# Refining an Antibody Fv Against Spt5

The target is transcription elongation factor Spt5 from the TACK group of archaea, possibly a single domain of it: MEMSPYFAVRTTAGQEKSTALLIHARCISKSLPIKAIISPDEVRGFIFIEADSLHLVEQAVIGIKHVKGWVPGKVNPDEIETFLIPKSPLEGLNIGDIVEIISGPFRGMKGKVTRIDHSKEEVTLELLEAAYTLPITVHGDSIKKIVK

The starting Fv, numbered sequentially along each chain, is: VH: QVQLLESGGKLVKPGGSLRLSCAASGFTFSKYGMIWIRQAPGKGLEWISYINRRGTKTIYADSLMGRFTISRDNAKNSLYLQMNSLRTEDTAVYYCARGHLLGLVLGGGGGPFDHWGQGTLVTVSS VL: DIVMTQSPLSLPVTPGEPASISCRSSQSLQYSPGIYALEWYLQKPGQSPQLLIYLADDRASGVPDRFSGSGSGTDFTLKISRVEAEDAGVYYCMQSRQKTRTFGGGTKVEIK

Computed backbone of the complex, before any changes:
């Protein structure tokens, strides 16, 4: 599927959502045909606007509080695809981490990560609460990392 | 937690070849551009090469004169640097680094390098 | 290639005092108004480098607010408002305006 053009807009870090709301309100008020505004968590201080041209983006953002600038030209489609890739449930997970099982027959139990299979999005755990070592393999969606 | 671990550094003679590896974990490797940087003993940092997330675009420092090849294997979460025709001035600690996703929208070449490995020492000496 | 020039080469600082490091580029690092492709890295003794500042004035995740970056065009500054012992090391600026990256020569900050 061919994607519409995106343009990057620099904002004050931490103000991405408030800035997006202001831009959205202006677009409604002035009937500017902006198609989408994306605020990826991975890229603080930037938002991405889907529009047919840079001139539309400029109209949408110029003078808006917290806008610090915009990048001329379209964002490379390969780069936009990166922001559309779903966050892996294994992201931030390392061998040795302690996790809680949140679904399935072992729900509520805690385990230590012993193996990570990124291609299958699976994790092998050694259950901490079992009377003996019990290795189990679950999908990454079935666990959450325990914050210490 | 992002982890990058270089390996393969050793003593080699001038004119030799060596392949360095960088094992990545704790993040979705295929979302990020990757970089090699080196630091000669007692000297500053020198950017060497960049490879985009898909492995379809590479950029090299002019000083390499075509002697080095960057590559990646996304199924193995691994980054590589093939070094040929090694010279004594290639003696350095070699770091792999992860490009910040912001680099995808600003100028190419991987952007800010937000995580670095511990480095692996390559010594080129007769 | 864009040449990056840092000053001073060495900077002894008493703990609790401010520090300022200069970086100049041979060409403008401006992408567009308000967007400057300049990064700062710190290499502590015996460690690999770590990102401190990107886009001239944005702090990387986990970097204390005593670190601040400023500048535009060809002249950039890293400031540490109150130096701590853990801030010792070599500070490098890097331009990211071109596809081929170049680093400054480094500024060694020594805590006295």
């Amino acid at each position: 599927m061919e994607m519409s053009p995106y343009f990057a807009v620099r904002t004050t870090a931490g103000q991405e959502k408030s800035t997006a709301l202001l831009i959205h309100a202006r677009c409604i008020s002035k009937s500017l045909p902006i198609k989408a505004i994306i605020s990826p968590d991975e890229v603080r201080g930037f938002i991405f606007i889907e529009a047919d041209s840079l001139h539309l983006v400029e109209q949408a953002v110029i003078g808006i509080k917290h806008v610090k600038g915009w990048v001329p030209g379209k964002v490379n489609p390969d780069e936009i695809e990166t922001f559309l890739i779903p966050k892996s449930p294994l992201e931030g997970l390392n061998i040795g981490d302690i996790v809680e099982i949140i679904s399935g027959p072992f729900r509520g139990m805690k385990g230590k990560v012993t193996r990570i299979d990124h291609s299958k999005e699976e994790v092998t755990l050694e259950l901490l609460e079992a009377a003996y070592t019990l290795p189990i393999t679950v999908h990454g969606d079935s666990i959450k990392k325990i914050v210490k | 937690q992002v982890q990058l671990l270089e390996s393969g550094g050793k003593l080699v003679k001038p004119g030799g070849s060596l392949r360095l590896s960088c094992a990545a974990s704790g993040f979705t490797f295929s979302k990020y551009g990757m970089i090699w940087i080196r630091q000669a003993p007692g000297k500053g940092l020198e950017w060497i090469s960049y490879i985009n997330r898909r492995g379809t675009k590479t950029i090299y420092a002019d000083s390499l004169m075509g002697r080095f090849t960057i590559s990646r294997d996304n199924a193995k979460n691994s980054l590589y640097l093939q070094m040929n025709s090694l010279r004594t001035e290639d003696t350095a600690v070699y770091y792999c680094a992860r490009g910040h996703l912001l680099g995808l929208v600003l100028g190419g070449g991987g952007g800010p390098f937000d995580h670095w490995g511990q480095g692996t020492l390559v010594t080129v000496s007769s | 290639d864009i040449v990056m020039t840092q000053s001073p080469l060495s900077l002894p600082v008493t703990p609790g005092e401010p520090a300022s490091i200069s970086c100049r580029s041979s060409q403008s690092l401006q992408y567009s108004p308000g967007i400057y492709a300049l990064e700062w890295y710190l290499q502590k003794p015996g460690q690999s480098p770590q990102l401190l500042i990107y886009l001239a004035d944005d702090r990387a995740s986990g970097v204390p607010d005593r670190f601040s970056g400023s500048g535009s065009g060809t002249d950039f500054t890293l400031k540490i408002s109150r130096v701590e012992a853990e801030d010792a090391g070599v500070y490098y600026c890097m331009q990211s305006r071109q596809k081929t990256r170049t680093f400054g020569g480094g500024t060694k900050v020594e805590i006295k």

All structures and binding changes described here are computed predictions, not measurements.

## Round 1: Heavy-chain L101D

The replacement L101D, in CDR-H3, makes the modelled interface deteriorate sharply. Heavy-chain Leu101 rests against the target's Glu42 and Phe83, whereas the aspartate variant cannot be placed reliably on the target. A negative charge probably suits neither the aromatic ring nor the neighboring acid.

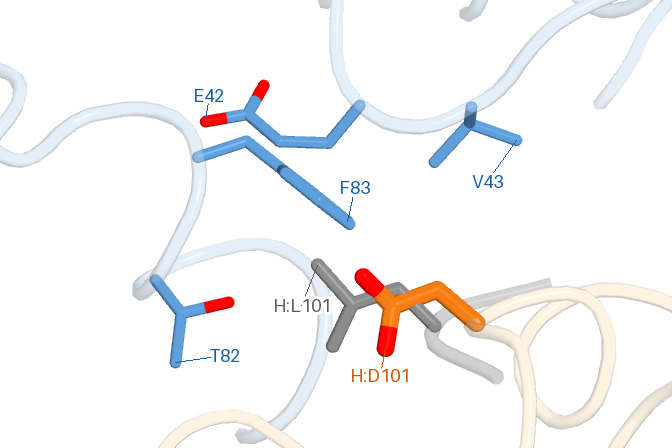
Heavy-chain L101D near target Glu42, Val43, Thr82 and Phe83, with the old side chain gray, the new one orange and target residues blue. Here and below, any dashes link polar atoms that lie close in one sampled model; some don't hold up in repeat predictions, and the text doesn't count them.

## Round 2: Heavy-chain F27I

With F27I in CDR-H1, the design ranks about level with the parent sequence. Both side chains only graze the target's Glu91, suggesting a peripheral position. A hydrogen bond from the heavy-chain Gln1 backbone to target Asn94 disappears at no evident cost.

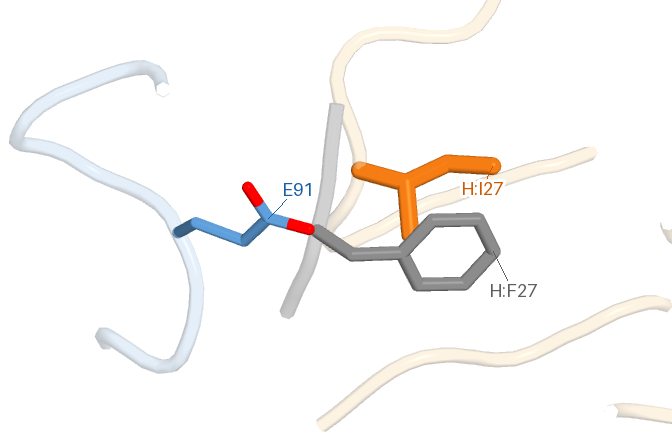
Heavy-chain F27I beside target Glu91.

## Round 3: Heavy-chain F27H and light-chain P33D

Pairing F27H with P33D, in CDR-L1, leaves the modelled interface essentially unchanged. Heavy-chain His27 brushes target Glu91 as phenylalanine does, and light-chain Asp33, like proline, only skims target Lys68 and Gly69. Such marginal contact may explain why both positions accept quite different chemistry.

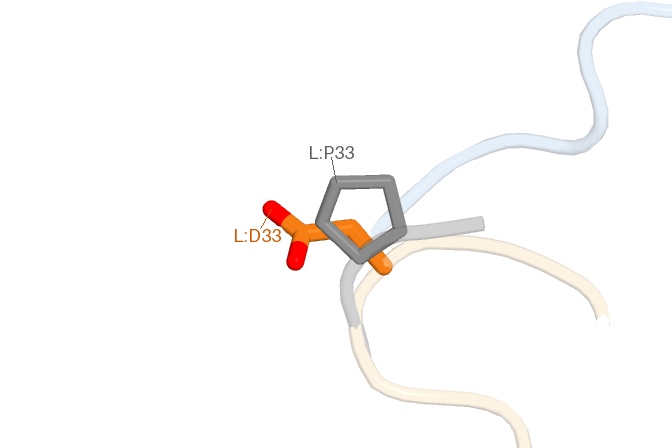
Light-chain P33D, with no target residue near enough to be drawn.

## Round 4: Heavy-chain L104F and light-chain D57N

The combination of L104F in CDR-H3 and D57N in CDR-L2 ranks about the same as the parent sequence. Heavy-chain Leu104 lies against target Glu79 and Thr82. Phenylalanine keeps Glu79, gives up Thr82 and reaches Phe48, Val75 and Phe83. Meanwhile, light-chain Asn57 holds target Arg10 by a hydrogen bond in place of a salt bridge. Added packing could be offsetting the lost charge, or neither change may matter much.

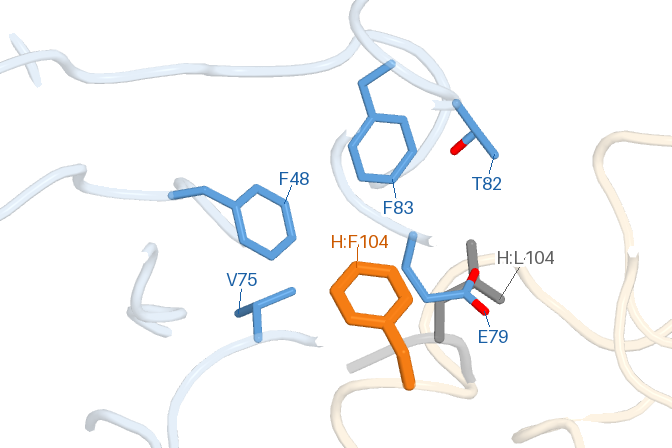
Heavy-chain L104F among target Phe48, Val75, Glu79, Thr82 and Phe83.

## Round 5: Heavy and light chains differ from the parent sequence only by light-chain Y54N

The framework replacement Y54N is expected to bind about as well as the parent sequence. Light-chain Tyr54 makes only glancing contact with target Arg44, and asparagine makes no lasting contact, so the ring appears dispensable. Light-chain Ile35 shifts its packing from target Trp70 to Phe46.

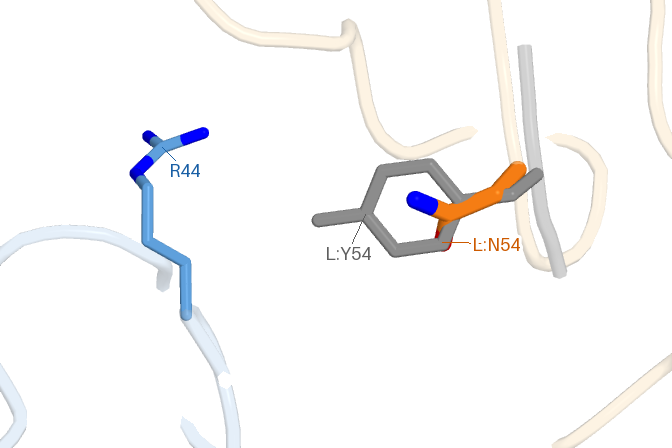
Light-chain Y54N near target Arg44.

## Round 6: Heavy-chain L104F and light-chain G34D

When L104F accompanies G34D in CDR-L1, the ranking holds steady. Heavy-chain Phe104 again meets target Phe48, Val75, Glu79 and Phe83, but heavy-chain Val105 loses Phe48, so the ring may partly be taking over a neighbor's role. Light-chain residue 34 keeps its hydrogen bond to target Arg10, which is made by the backbone and needs no particular side chain.

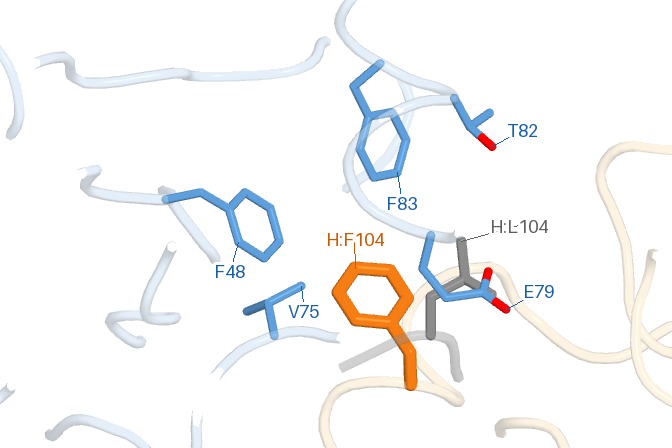
Heavy-chain L104F with target Phe48, Val75, Glu79, Thr82 and Phe83.

## Round 7: Heavy-chain L104G and light-chain D58E

With L104G and the CDR-L2 replacement D58E, the modelled interface improves, and this variant becomes the parent sequence. Heavy-chain Gly104 gives up leucine's packing and only grazes target Glu79, while heavy-chain Arg53 loses a hydrogen bond to target Thr82. Light-chain Glu58 preserves the salt bridge to target Arg10.

The contacts do not explain the gain. Glycine may let CDR-H3 settle more comfortably, or the longer acid may reach Arg10 more easily, but neither replacement is tested alone.

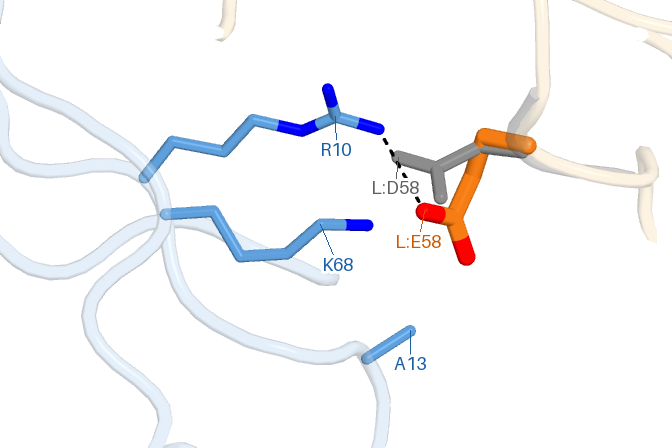
Light-chain D58E near target Arg10, Ala13 and Lys68.

## Round 8: Light-chain D57I

The D57I variant is expected to be a weaker binder. Light-chain Asp57 forms a salt bridge with target Arg10, which isoleucine hardly reaches, and light-chain Leu55 also loses its packing against that arginine. Since asparagine is tolerated alongside L104F in round 4, the position probably needs a polar partner for Arg10, though not necessarily a charged one.

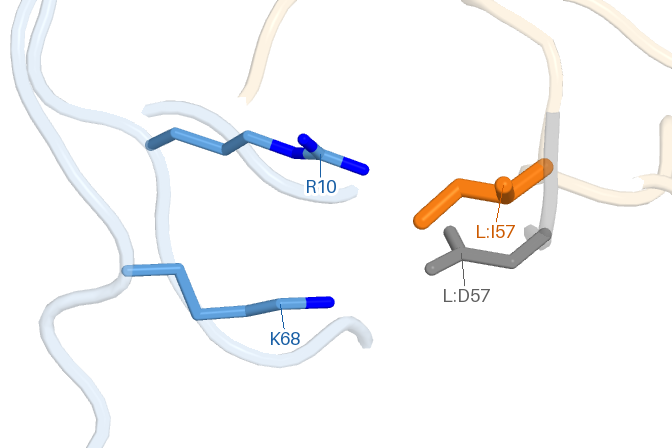
Light-chain D57I near target Arg10 and Lys68.

## Round 9: Light-chain S32Y and G34Q

Together, the CDR-L1 replacements S32Y and G34Q rank lower than the parent sequence. Light-chain Ser32 hydrogen-bonds to the backbone of target Trp70. Tyrosine also bonds to Trp70 and lies against both it and Pro72. In the same chain, Gln34 retains the backbone bond to target Arg10, and Glu58 gains a salt bridge with target Lys68.

These added contacts do not account for the decline. The larger side chains may strain the loop, but neither can be singled out.

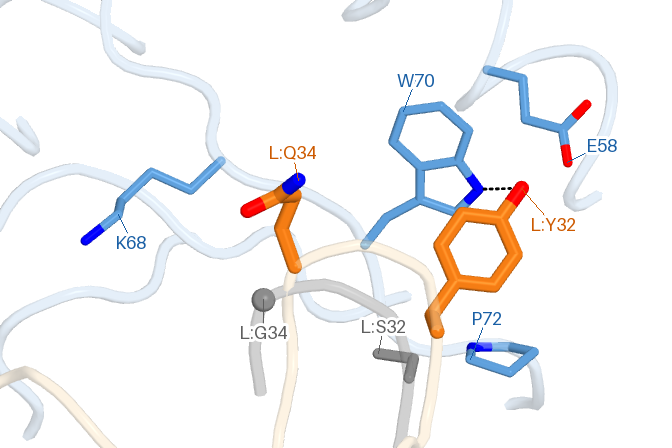
Light-chain S32Y and G34Q near target Lys68, Trp70 and Pro72.

## Round 10: Light-chain A37L

A37L, in CDR-L1, is expected to give a stronger binder and is carried forward. Neither alanine nor leucine makes sustained contact with the target here, but light-chain Tyr31 now rests on target Val71. The effect is probably indirect, with the larger side chain supporting the loop in a more favorable position.

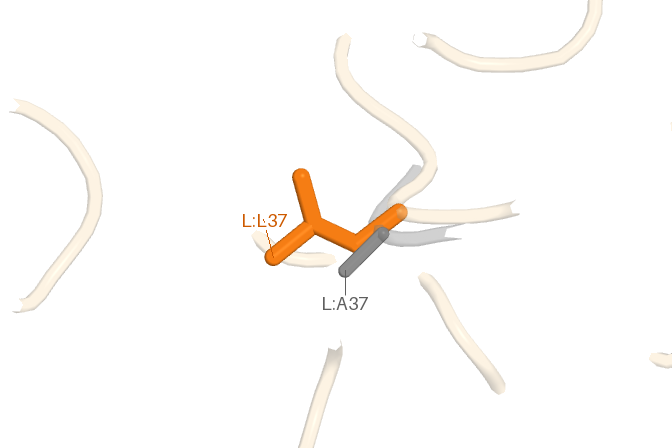
Light-chain A37L, with no target residue within drawing range.

## Round 11: Heavy-chain L106K and light-chain G34T

Combining L106K in CDR-H3 with G34T ranks far lower. In the parent sequence, heavy-chain Leu106 sits against target Val71 and the light-chain Gly34 backbone bonds to target Arg10. The variant has no dependable binding orientation. Lysine may bring a charge onto a nonpolar surface, or branched threonine may distort CDR-L1, and this round cannot separate the two.

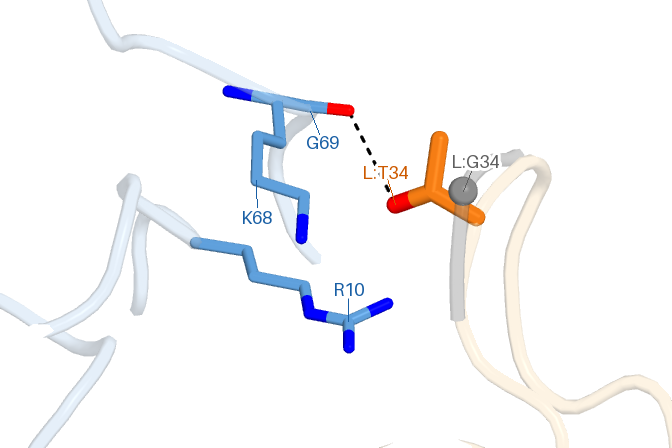
Light-chain G34T near target Arg10, Lys68 and Gly69.

## Round 12: Heavy-chain R54K

The CDR-H2 replacement R54K leaves the ranking about where it stands. Heavy-chain Arg54 both lies against target Asp78 and forms a salt bridge with it. Lysine keeps only the salt bridge, suggesting that the extra packing contributes little.

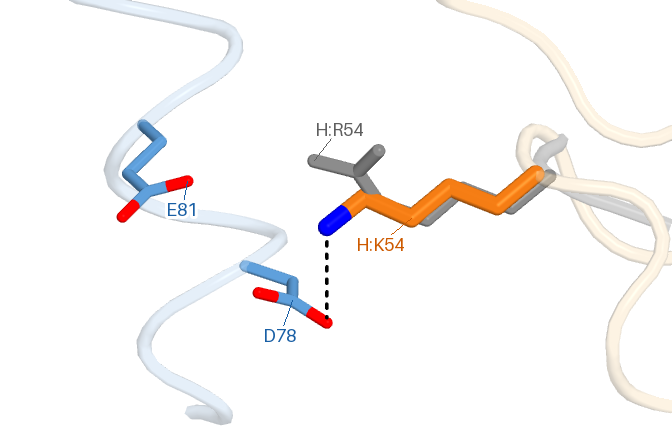
Heavy-chain R54K facing target Asp78 and Glu81.

## Round 13: Light-chain Y31L

The modelled interface improves with Y31L in CDR-L1, which joins the parent sequence. Like tyrosine, light-chain Leu31 contacts target Val71, and light-chain Ile35 now does so too. The smaller aliphatic side chain may let the loop close more snugly around the valine. Heavy-chain Ser25 loses a hydrogen bond to target Asn94, evidently an affordable loss.

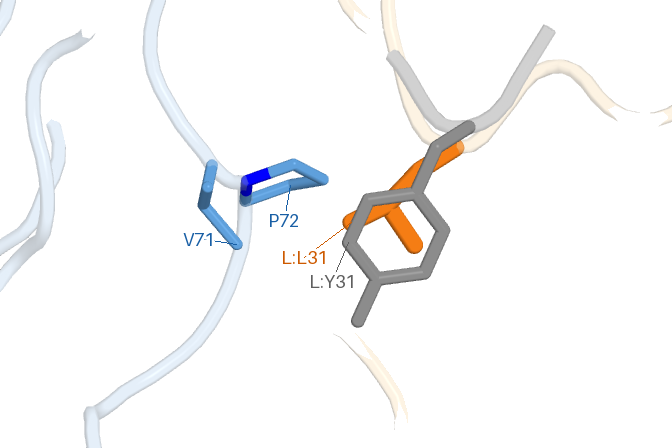
Light-chain Y31L beside target Val71 and Pro72.

## Round 14: Heavy-chain R54K

On the updated parent sequence, R54K is expected to bind about equally well. Heavy-chain Arg54 now forms salt bridges with both Asp78 and Glu81 of the target, whereas lysine pairs only with Asp78. As in round 12, one charge pair appears sufficient.

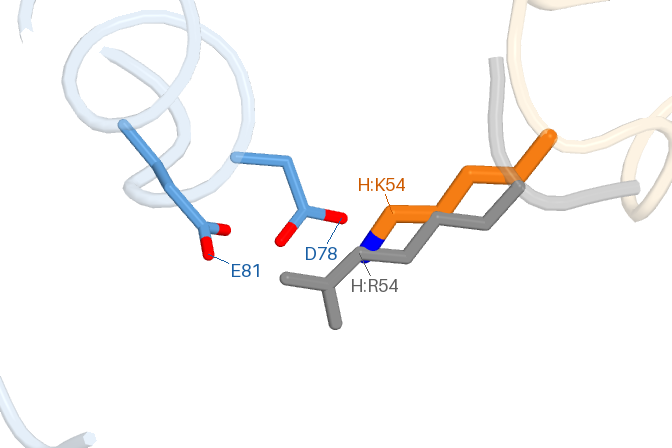
Heavy-chain R54K with target Asp78 and Glu81.

## Round 15: Heavy-chain G104R

With G104R in CDR-H3, the modelled interface deteriorates. Where glycine only grazes target Glu79, heavy-chain Arg104 lies against it, forms a salt bridge with it and hydrogen-bonds to target Thr82.

However, heavy-chain Arg53 and Arg54 both lose their salt bridges to target Glu81. Arg53 also releases the backbone of target Asp78 and gains a bridge to Glu79. A further arginine on this acidic helix seems to disturb the existing network more than it adds.

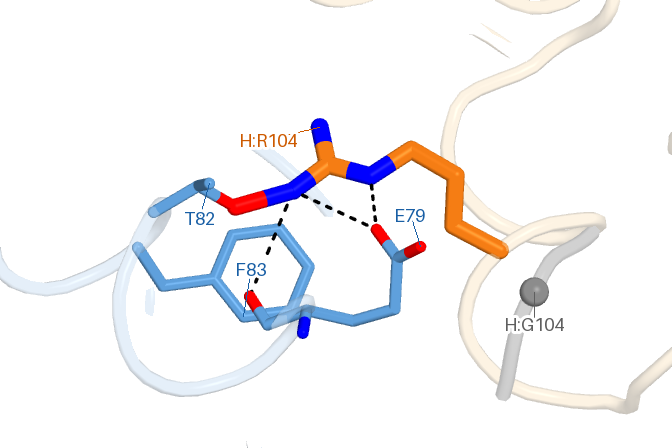
Heavy-chain G104R near target Glu79, Thr82 and Phe83.

## The final design

The best design comes from round 13 and carries heavy-chain L104G with light-chain Y31L, A37L and D58E. It ranks far higher than the starting Fv, although its predicted interface is only moderately confident.

Its sequence is: VH: QVQLLESGGKLVKPGGSLRLSCAASGFTFSKYGMIWIRQAPGKGLEWISYINRRGTKTIYADSLMGRFTISRDNAKNSLYLQMNSLRTEDTAVYYCARGHLLGGVLGGGGGPFDHWGQGTLVTVSS VL: DIVMTQSPLSLPVTPGEPASISCRSSQSLQLSPGIYLLEWYLQKPGQSPQLLIYLADERASGVPDRFSGSGSGTDFTLKISRVEAEDAGVYYCMQSRQKTRTFGGGTKVEIK

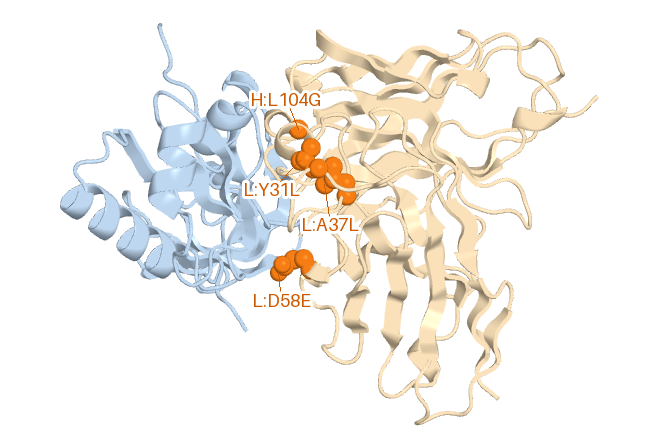
The final complex, with the target pale blue, the binder pale orange and side chains that differ from the start shown as orange spheres.

## What this target wants from a binder

The predictions favor a hydrophobic CDR-H3. Heavy-chain Leu101, Leu102, Val105 and Leu106 together cover target Val43, Phe46, Phe48, Val75 and Phe83. Aspartate at heavy-chain 101 is strongly disfavored, and lysine at 106 is suspect. At heavy-chain 104, glycine is preferred to arginine, and phenylalanine shows no advantage over leucine.

Complementary charges flank this core. Heavy-chain Lys31 pairs with target Glu42, while heavy-chain Arg53 and either arginine or lysine at 54 face the helix bearing target Asp78 and Glu81. Target Arg10 is met by the light-chain Gly34 backbone and the acids at light-chain 57 and 58. Position 57 is best kept acidic or at least polar.

In light-chain CDR-L1, the predictions favor Leu31 and Ile35 against target Val71, a small Ser32 bonding to the target's Trp70 backbone, and Leu37 away from the interface. Enlarging light-chain 32 and 34 together is best avoided, and added contacts alone do not signal a better modelled interface.